The surface covered by this nanobody ran across β-strands, neighbouring helices and connecting loops of a betaproteobacterial protein from the low molecular weight protein tyrosine phosphatase family. It offered a mix of exposed backbone, nonpolar side chains and charges. Every structure and every effect on binding described here was computed, not measured.

Target sequence: MPTDLINVLFICGKNRWRSQTAEQMFAGHPDIACASASLSHDVDVAVTGELLEWAELIFVMEPEHKDKLSDRFKDHLRGKRVVCLGILDHYKYMDPALVKLLRIKVPPHLPGGGQVY

Starting nanobody: QVQLQESGGGLVQAGGSLRLSCAASGHTRNILIMGWFRQAPGKEREFVGAIERFGGSTSYADSVKDRFTISRDNAKNTVYLEMNNLKPEDTAVYYCAASRSLFAGIPEAGGYHYWGQGTQVTVSS

Backbone model:
Amino acid sequence: MPTDLINVLFICGKNRWRSQTAEQMFAGHPDIACASASLSHDVDVAVTGELLEWAELIFVMEPEHKDKLSDRFKDHLRGKRVVCLGILDHYKYMDPALVKLLRIKVPPHLPGGGQVY
Amino acid sequence: QVQLQESGGGLVQAGGSLRLSCAASGHTRNILIMGWFRQAPGKEREFVGAIERFGGSTSYADSVKDRFTISRDNAKNTVYLEMNNLKPEDTAVYYCAASRSLFAGIPEAGGYHYWGQGTQVTVSS
Repeated sequence: MPTDLINVLFICGKNRWRSQTAEQMFAGHPDIACASASLSHDVDVAVTGELLEWAELIFVMEPEHKDKLSDRFKDHLRGKRVVCLGILDHYKYMDPALVKLLRIKVPPHLPGGGQVY
Repeated sequence: QVQLQESGGGLVQAGGSLRLSCAASGHTRNILIMGWFRQAPGKEREFVGAIERFGGSTSYADSVKDRFTISRDNAKNTVYLEMNNLKPEDTAVYYCAASRSLFAGIPEAGGYHYWGQGTQVTVSS
């Protein structure tokens, strides 16, 4: 491969529906590895310091998610890109409207200049 | 680029045990899941089990649950498949696979980005 992969983490607040949808959509992207997690403790995959250390590019869904992440994991975010997508908690997993929003908002931040996979 | 190399296959009597290894090399930092599939002659490739990089969570096909165990050594980038109480039905080529996505359909072969060349396991009655 001419370029190294970038480790991407998608984060939701209470559930993982938005972040897991993003992970599923971009799993085939040739230039990234991706995971999803939630800031809630009552989920199957919660955000941890280890997962944040793995990540190089972090997407959060709402501005308050960015604030919570910074408050709880200050030392793990040093040098990381954190991008807020501005997607509200109105969607279930793989909702077509959510998929459409993610196809527009995520690719501009990925290597390859906005190509969707 | 990630390369996967299986080892430890062979011929074993029914009721016996065998341990397979899968060593990963290359850009292994991107790997989030490693797993095992198998394919018997004339059959489709089927999921055996997988292990997640963080937290050590494992998943198994019902047909091997309680007989097979997956473990990992992250320092060596190696995953093991311990197979106990082997049956003739377990005869297959065993493939190691790796994914750079955490939830890309763990039991689905299409969710795995890298594959080994396979190692033969033959269980005689």

Numbering runs sequentially along each chain, without an antibody scheme. At the start, the binder's CDR1 and CDR2 met the helix bearing target Trp54, while CDR3 lay against target Cys34 and Glu23.

The first variant was R29Y/F54P/R100I, and it was predicted to bind far more loosely than the starting design. Binder Arg29 had paired with target Glu56, Phe54 had rested on target Leu51 and Trp54, and Arg100 had hydrogen-bonded to the backbone of target His29 and Ile32. Isoleucine cannot make such side-chain bonds, and proline offers little surface. No reliable complex emerged, so the blame could not be divided.

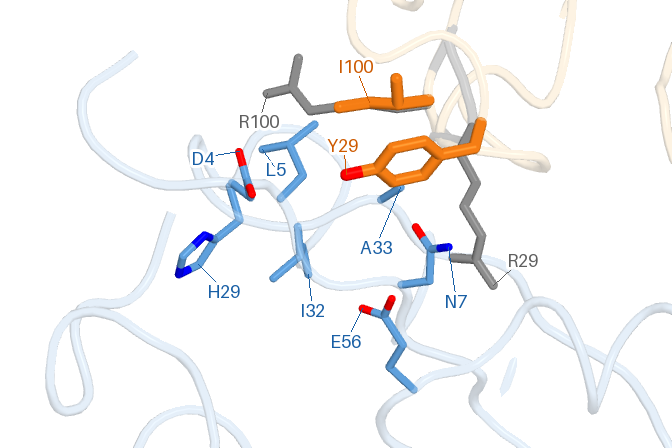
R29Y and R100I laid onto the earlier pose near target His29, Ile32 and Glu56, with old side chains gray, new ones orange and target residues blue. Dashes in these pictures mark polar contacts in a single prediction; the discussion ignores those that don't recur across predictions.

For R29H/S101D/L102R, the computed call was much worse. Binder Ser101 had hydrogen-bonded to target Glu23, and Leu102 had covered target Ala35 and Val45. The model found no convincing placement, perhaps because the swaps put an acid beside an acid and a charge on a nonpolar patch, while shortening Arg29.

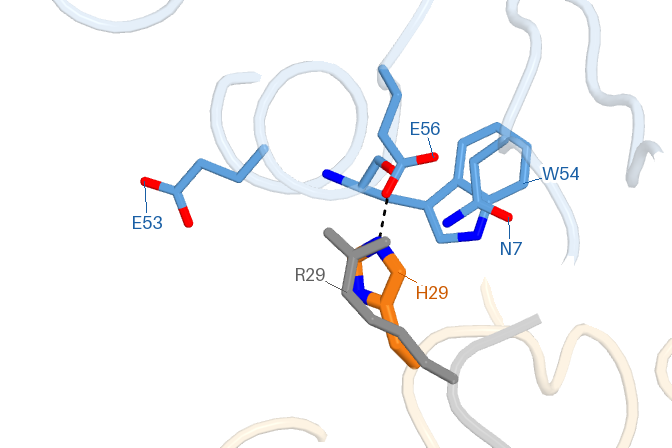
R29H near target Glu53, Trp54 and Glu56.

Predicted affinity after N30L/F54Y/H113G turned out far lower. Binder Asn30 had hydrogen-bonded to target Asn7, and His113 to the backbone of target Ala27. Neither new side chain could do so, and tyrosine added a hydroxyl to the ring lying on target Leu51. With the pose uncertain, any of these could have mattered.

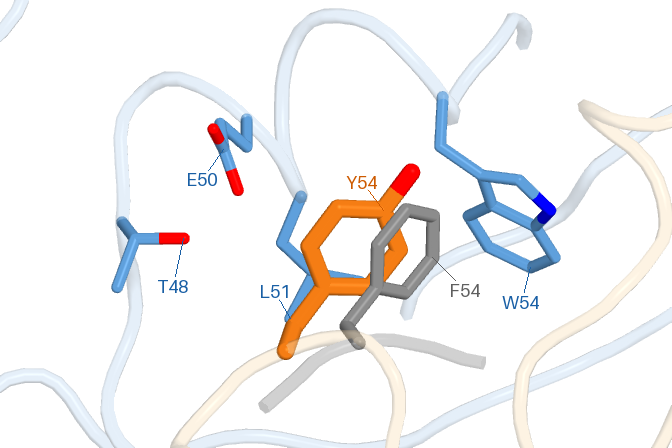
F54Y among target Glu50, Leu51 and Trp54.

Compared with the starting design, the binder carrying L32R/S101E/F103L showed a large predicted loss of affinity. Binder Leu32 had leaned on target Trp54, and Phe103 on target Arg16, Glu23 and Val45. No dependable structure resulted; charge against Trp54 and another acid beside Glu23 were plausible causes.

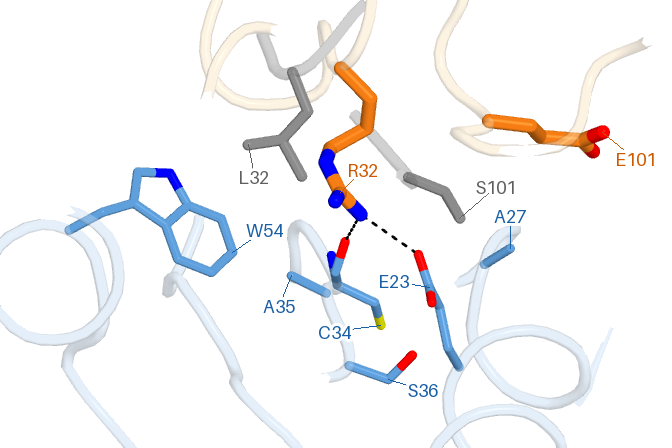
L32R and S101E near target Glu23, Ala35 and Trp54.

Upon S57R/F103T, the complex was predicted to form more readily. Binder Ser57 had made no lasting contact, whereas arginine reached the backbone of target Asp44. Thr103 gave up the ring's contacts with target Arg16 and Val45, but kept the backbone bond to Glu23 and added one from its hydroxyl. Both swaps suited these polar sites, and both were carried forward.

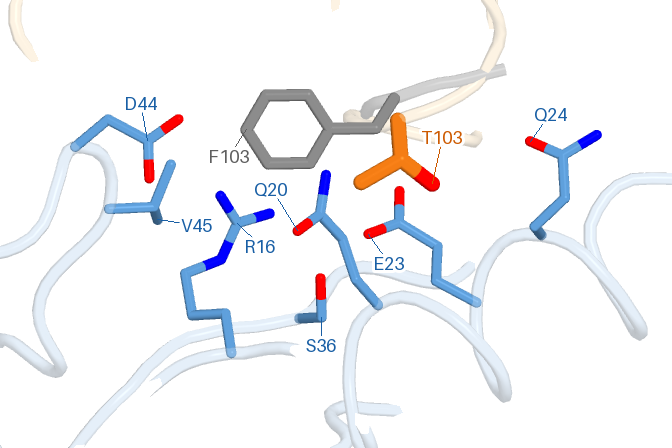
F103T near target Arg16, Glu23 and Val45.

From what the model said, F54P/T103M likely diminished binding greatly relative to the new best design so far. It yielded no trustworthy pose. The binder had lost both its ring against target Trp54 and the hydroxyl that served target Glu23.

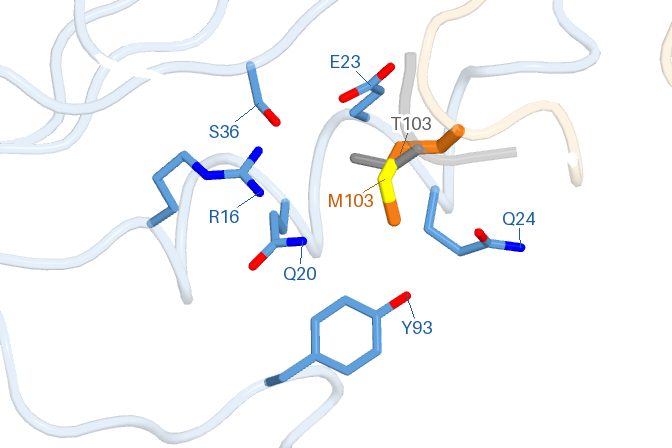
T103M near target Arg16, Gln20 and Glu23.

Next came L32A/S101A, a far looser binder by prediction than the best design so far. Binder Leu32 had spanned target Ala35 and Trp54, a gap alanine would probably leave unfilled, and Ala101 lacked serine's hydroxyl for target Glu23. The model could not settle on a complex.

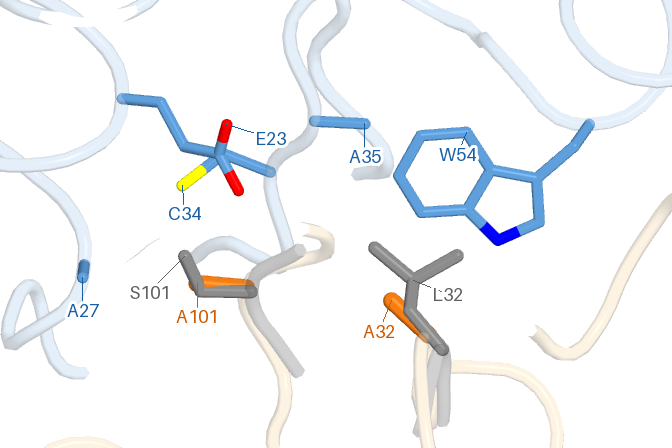
S101A and L32A near target Glu23, Ala35 and Trp54.

For I31V/G55H/S101A, the computed call was better, and all three swaps were kept. Where glycine had made no stable contact, binder His55 lay on target Val45 and hydrogen-bonded to the backbone of Ala46. Val31, like the isoleucine before it, stayed out of the interface. Ala101 only grazed the target, but binder Ala104 now engaged target Glu23 and Gln24, while Arg29 lost its salt bridge. Since S101A was tolerated here, L32A was the likelier cause of the preceding loss.

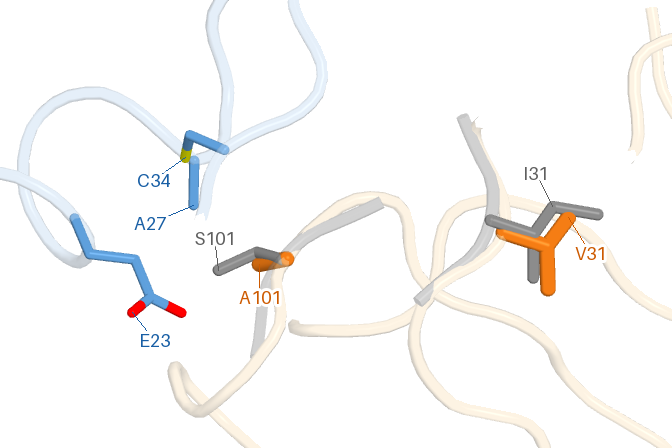
S101A and I31V, with target Glu23, Ala27 and Cys34.

Modelled affinity after H27T/H55F/R57F turned out lower than for the best design so far. Binder Phe55 touched target Val45 and Thr48 but could not bond to Ala46. Phe57 met only target Asp44, and Thr27 lost histidine's faint contact with target Thr3 and Asp4. The loop around Asp44 seemed to need more than nonpolar bulk.

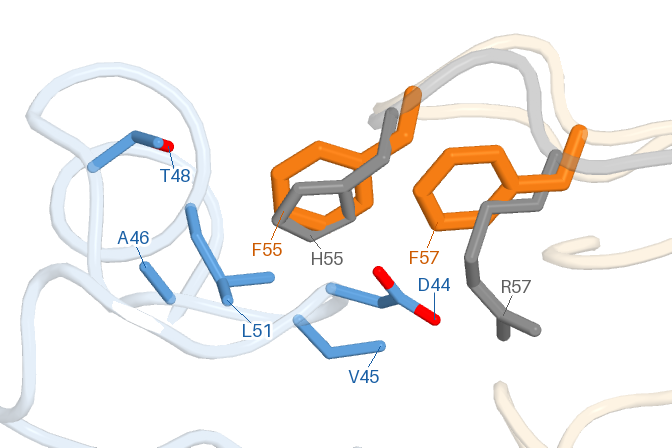
H55F and R57F against target Asp44, Val45, Ala46 and Thr48.

Against the best design so far, R53H/Y114P showed a predicted loss of affinity. Binder position 53 traded a glancing contact with target Trp54 for one with Glu50, and Pro114 no longer brushed target Leu5. These small changes explained little, but binder His113 also lost its bond to target Ala27, possibly because proline reshaped the loop.

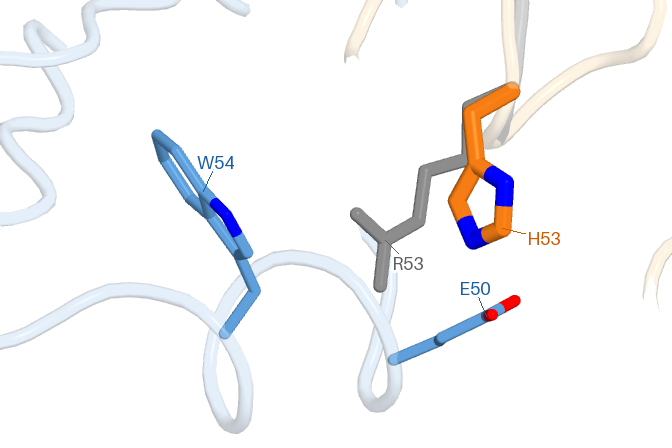
R53H near target Glu50 and Trp54.

Upon N30D/R100V/T103I, the complex was predicted to form far less readily, and its geometry was unresolved. Valine could not replace binder Arg100's side-chain bonds to the target backbone, nor isoleucine Thr103's hydroxyl bond to target Glu23. Asp30 also brought charge to the position beside target Leu5.

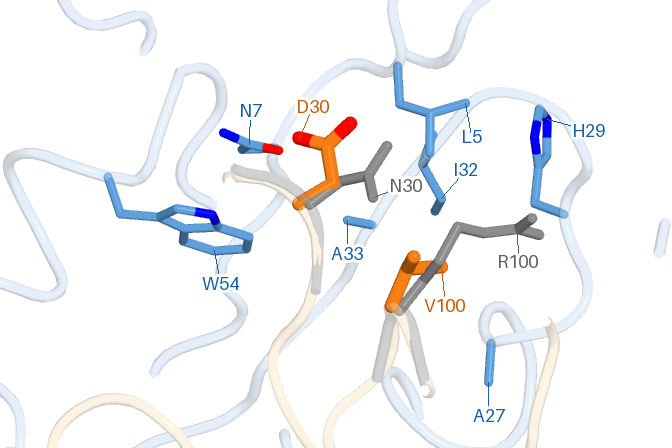
R100V and N30D laid onto the earlier pose near target Leu5, His29, Ile32 and Ala33.

According to the model, N30Y/I33A/P107G likely enhanced binding, and it became the best design so far. Binder Asn30 had by then touched only target Leu5. Tyrosine spread over Leu5, Asn7 and Ala33 and hydrogen-bonded to the Leu5 backbone. Positions 33 and 107 had no persistent contacts before or after, so Tyr30 was the most visible explanation, though indirect effects remained possible. Binder Leu32 also gained contact with target Cys34, while Arg57 came near the like-charged target Arg16.

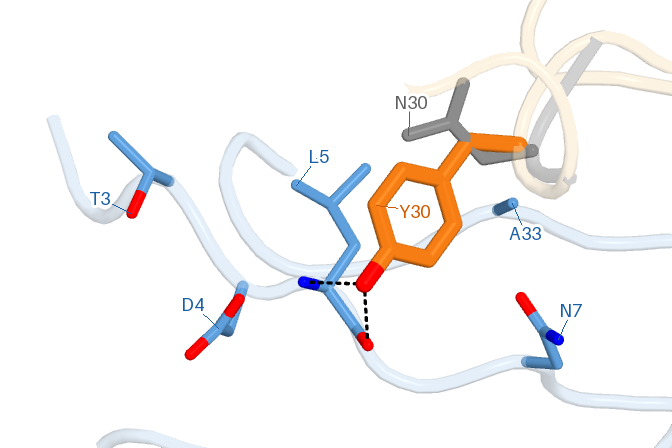
N30Y against target Leu5, Asn7 and Ala33.

The next variant, H55E/H113N, was a looser binder by prediction than the best design so far. Binder Glu55 merely skimmed target Thr48, giving up Val45 and Ala46, and Asn113 no longer reached target Ala27. Binder Arg57 also left Val45. Glutamate probably suited this site poorly because it cannot donate a bond to a backbone carbonyl, and target Asp44 lay nearby.

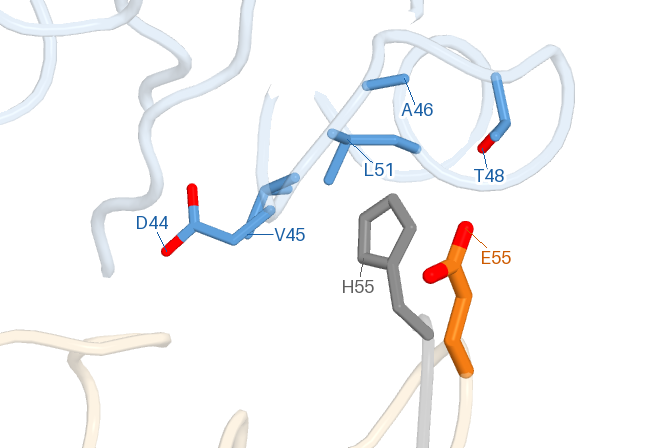
H55E near target Asp44, Val45, Ala46 and Thr48.

For Y30F/F54T, the computed call was much worse, with no credible pose. Binder position 30 lost its hydroxyl near the backbone of target Leu5, and threonine was probably too small to cover target Glu50, Leu51 and Trp54. Every replacement of binder Phe54 had accompanied a large predicted loss, although none was tested alone.

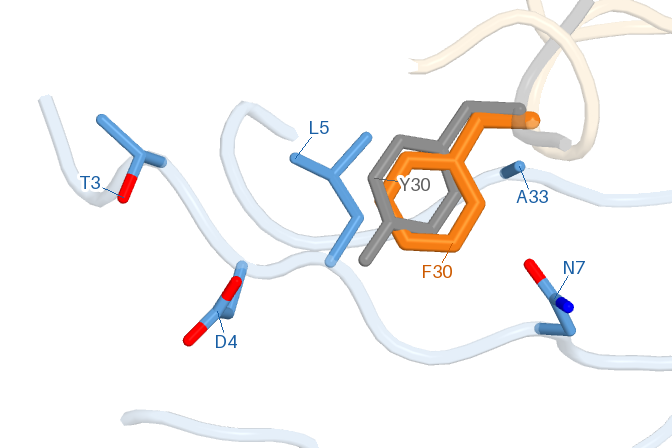
Y30F laid onto the earlier pose near target Leu5, Asn7 and Ala33.

Predicted affinity after L32F/R57K/A101L turned out far lower. Binder Leu32 had fitted against target Cys34 and Trp54, Ala101 had sat near Glu23, Ala27 and Cys34, and Arg57 had formed a salt bridge with Asp44. Larger side chains at 32 and 101 may have crowded the interface, but no reliable structure was available to show it.

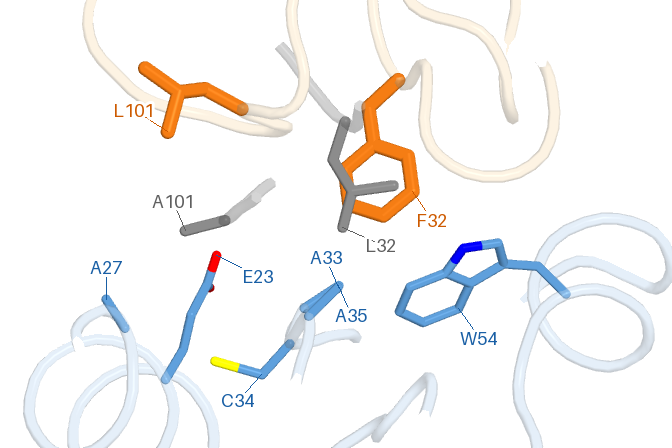
L32F and A101L near target Ala27, Cys34 and Trp54.

Compared with the best design so far, the binder carrying Y30F/H55D showed a large predicted loss of affinity. Binder Phe30 kept the ring's contacts and added target Ile6, but lost the bond to Leu5. Asp55 abandoned target Val45 and Ala46 and only brushed the like-charged Asp44, while binder Arg57 again left Val45. Extra packing apparently did not make up for these losses.

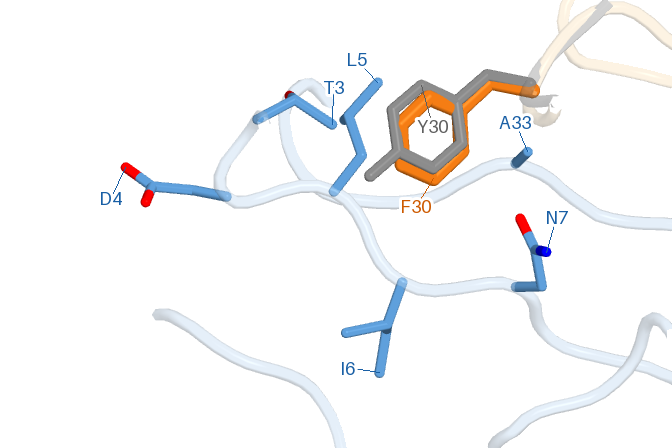
Y30F against target Leu5, Ile6, Asn7 and Ala33.

Upon L32I/R57K, the complex was predicted to form far less readily. Binder Ile32 kept target Trp54 but lost Cys34. Lys57 kept the salt bridge to target Asp44 but lost Val45, and binder Tyr30 slipped off target Asn7. These modest changes did not fully explain so large a drop, but suggested that shape mattered even when chemistry was conserved.

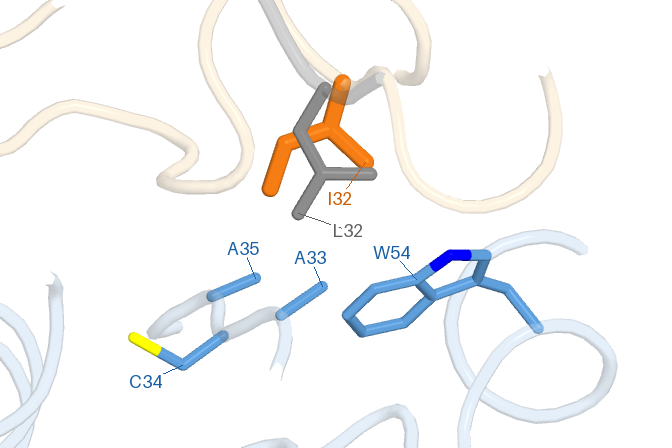
L32I near target Cys34, Ala35 and Trp54.

The best design overall therefore carried N30Y/I31V/I33A/G55H/S57R/S101A/F103T/P107G. It was predicted to bind far better than the start, with a confidently modelled interface.

Final nanobody: QVQLQESGGGLVQAGGSLRLSCAASGHTRYVLAMGWFRQAPGKEREFVGAIERFHGRTSYADSVKDRFTISRDNAKNTVYLEMNNLKPEDTAVYYCAASRALTAGIGEAGGYHYWGQGTQVTVSS

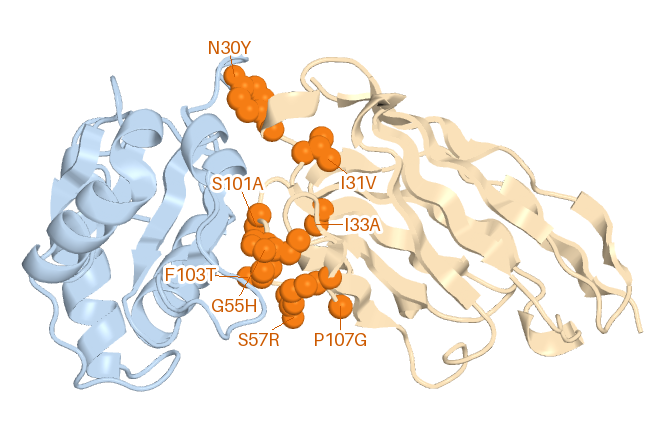
The whole final complex, with the target pale blue, the binder pale orange and side chains that differ from the start as orange spheres.

Because swaps always came in groups, the preferences at single positions remained inferences. The predictions favored binder Leu32 and Phe54 as closely fitting nonpolar cover for target Trp54 and its neighbours. They favored rings that also hydrogen-bond to target backbone, with Tyr30 at Leu5 and His55 at Val45 and Ala46, together with Arg57 reaching Asp44. In CDR3, they favored Arg100 and Leu102 pairing with the target strand at Cys34, a small residue at 101, the Thr103 hydroxyl and nearby backbone bonding to target Glu23, and His113 reaching Ala27. They argued against acids at binder positions 55 and 101, bulk at 101, reshaping 32 or 54, and nonpolar replacements for the side chains that supplied those hydrogen bonds.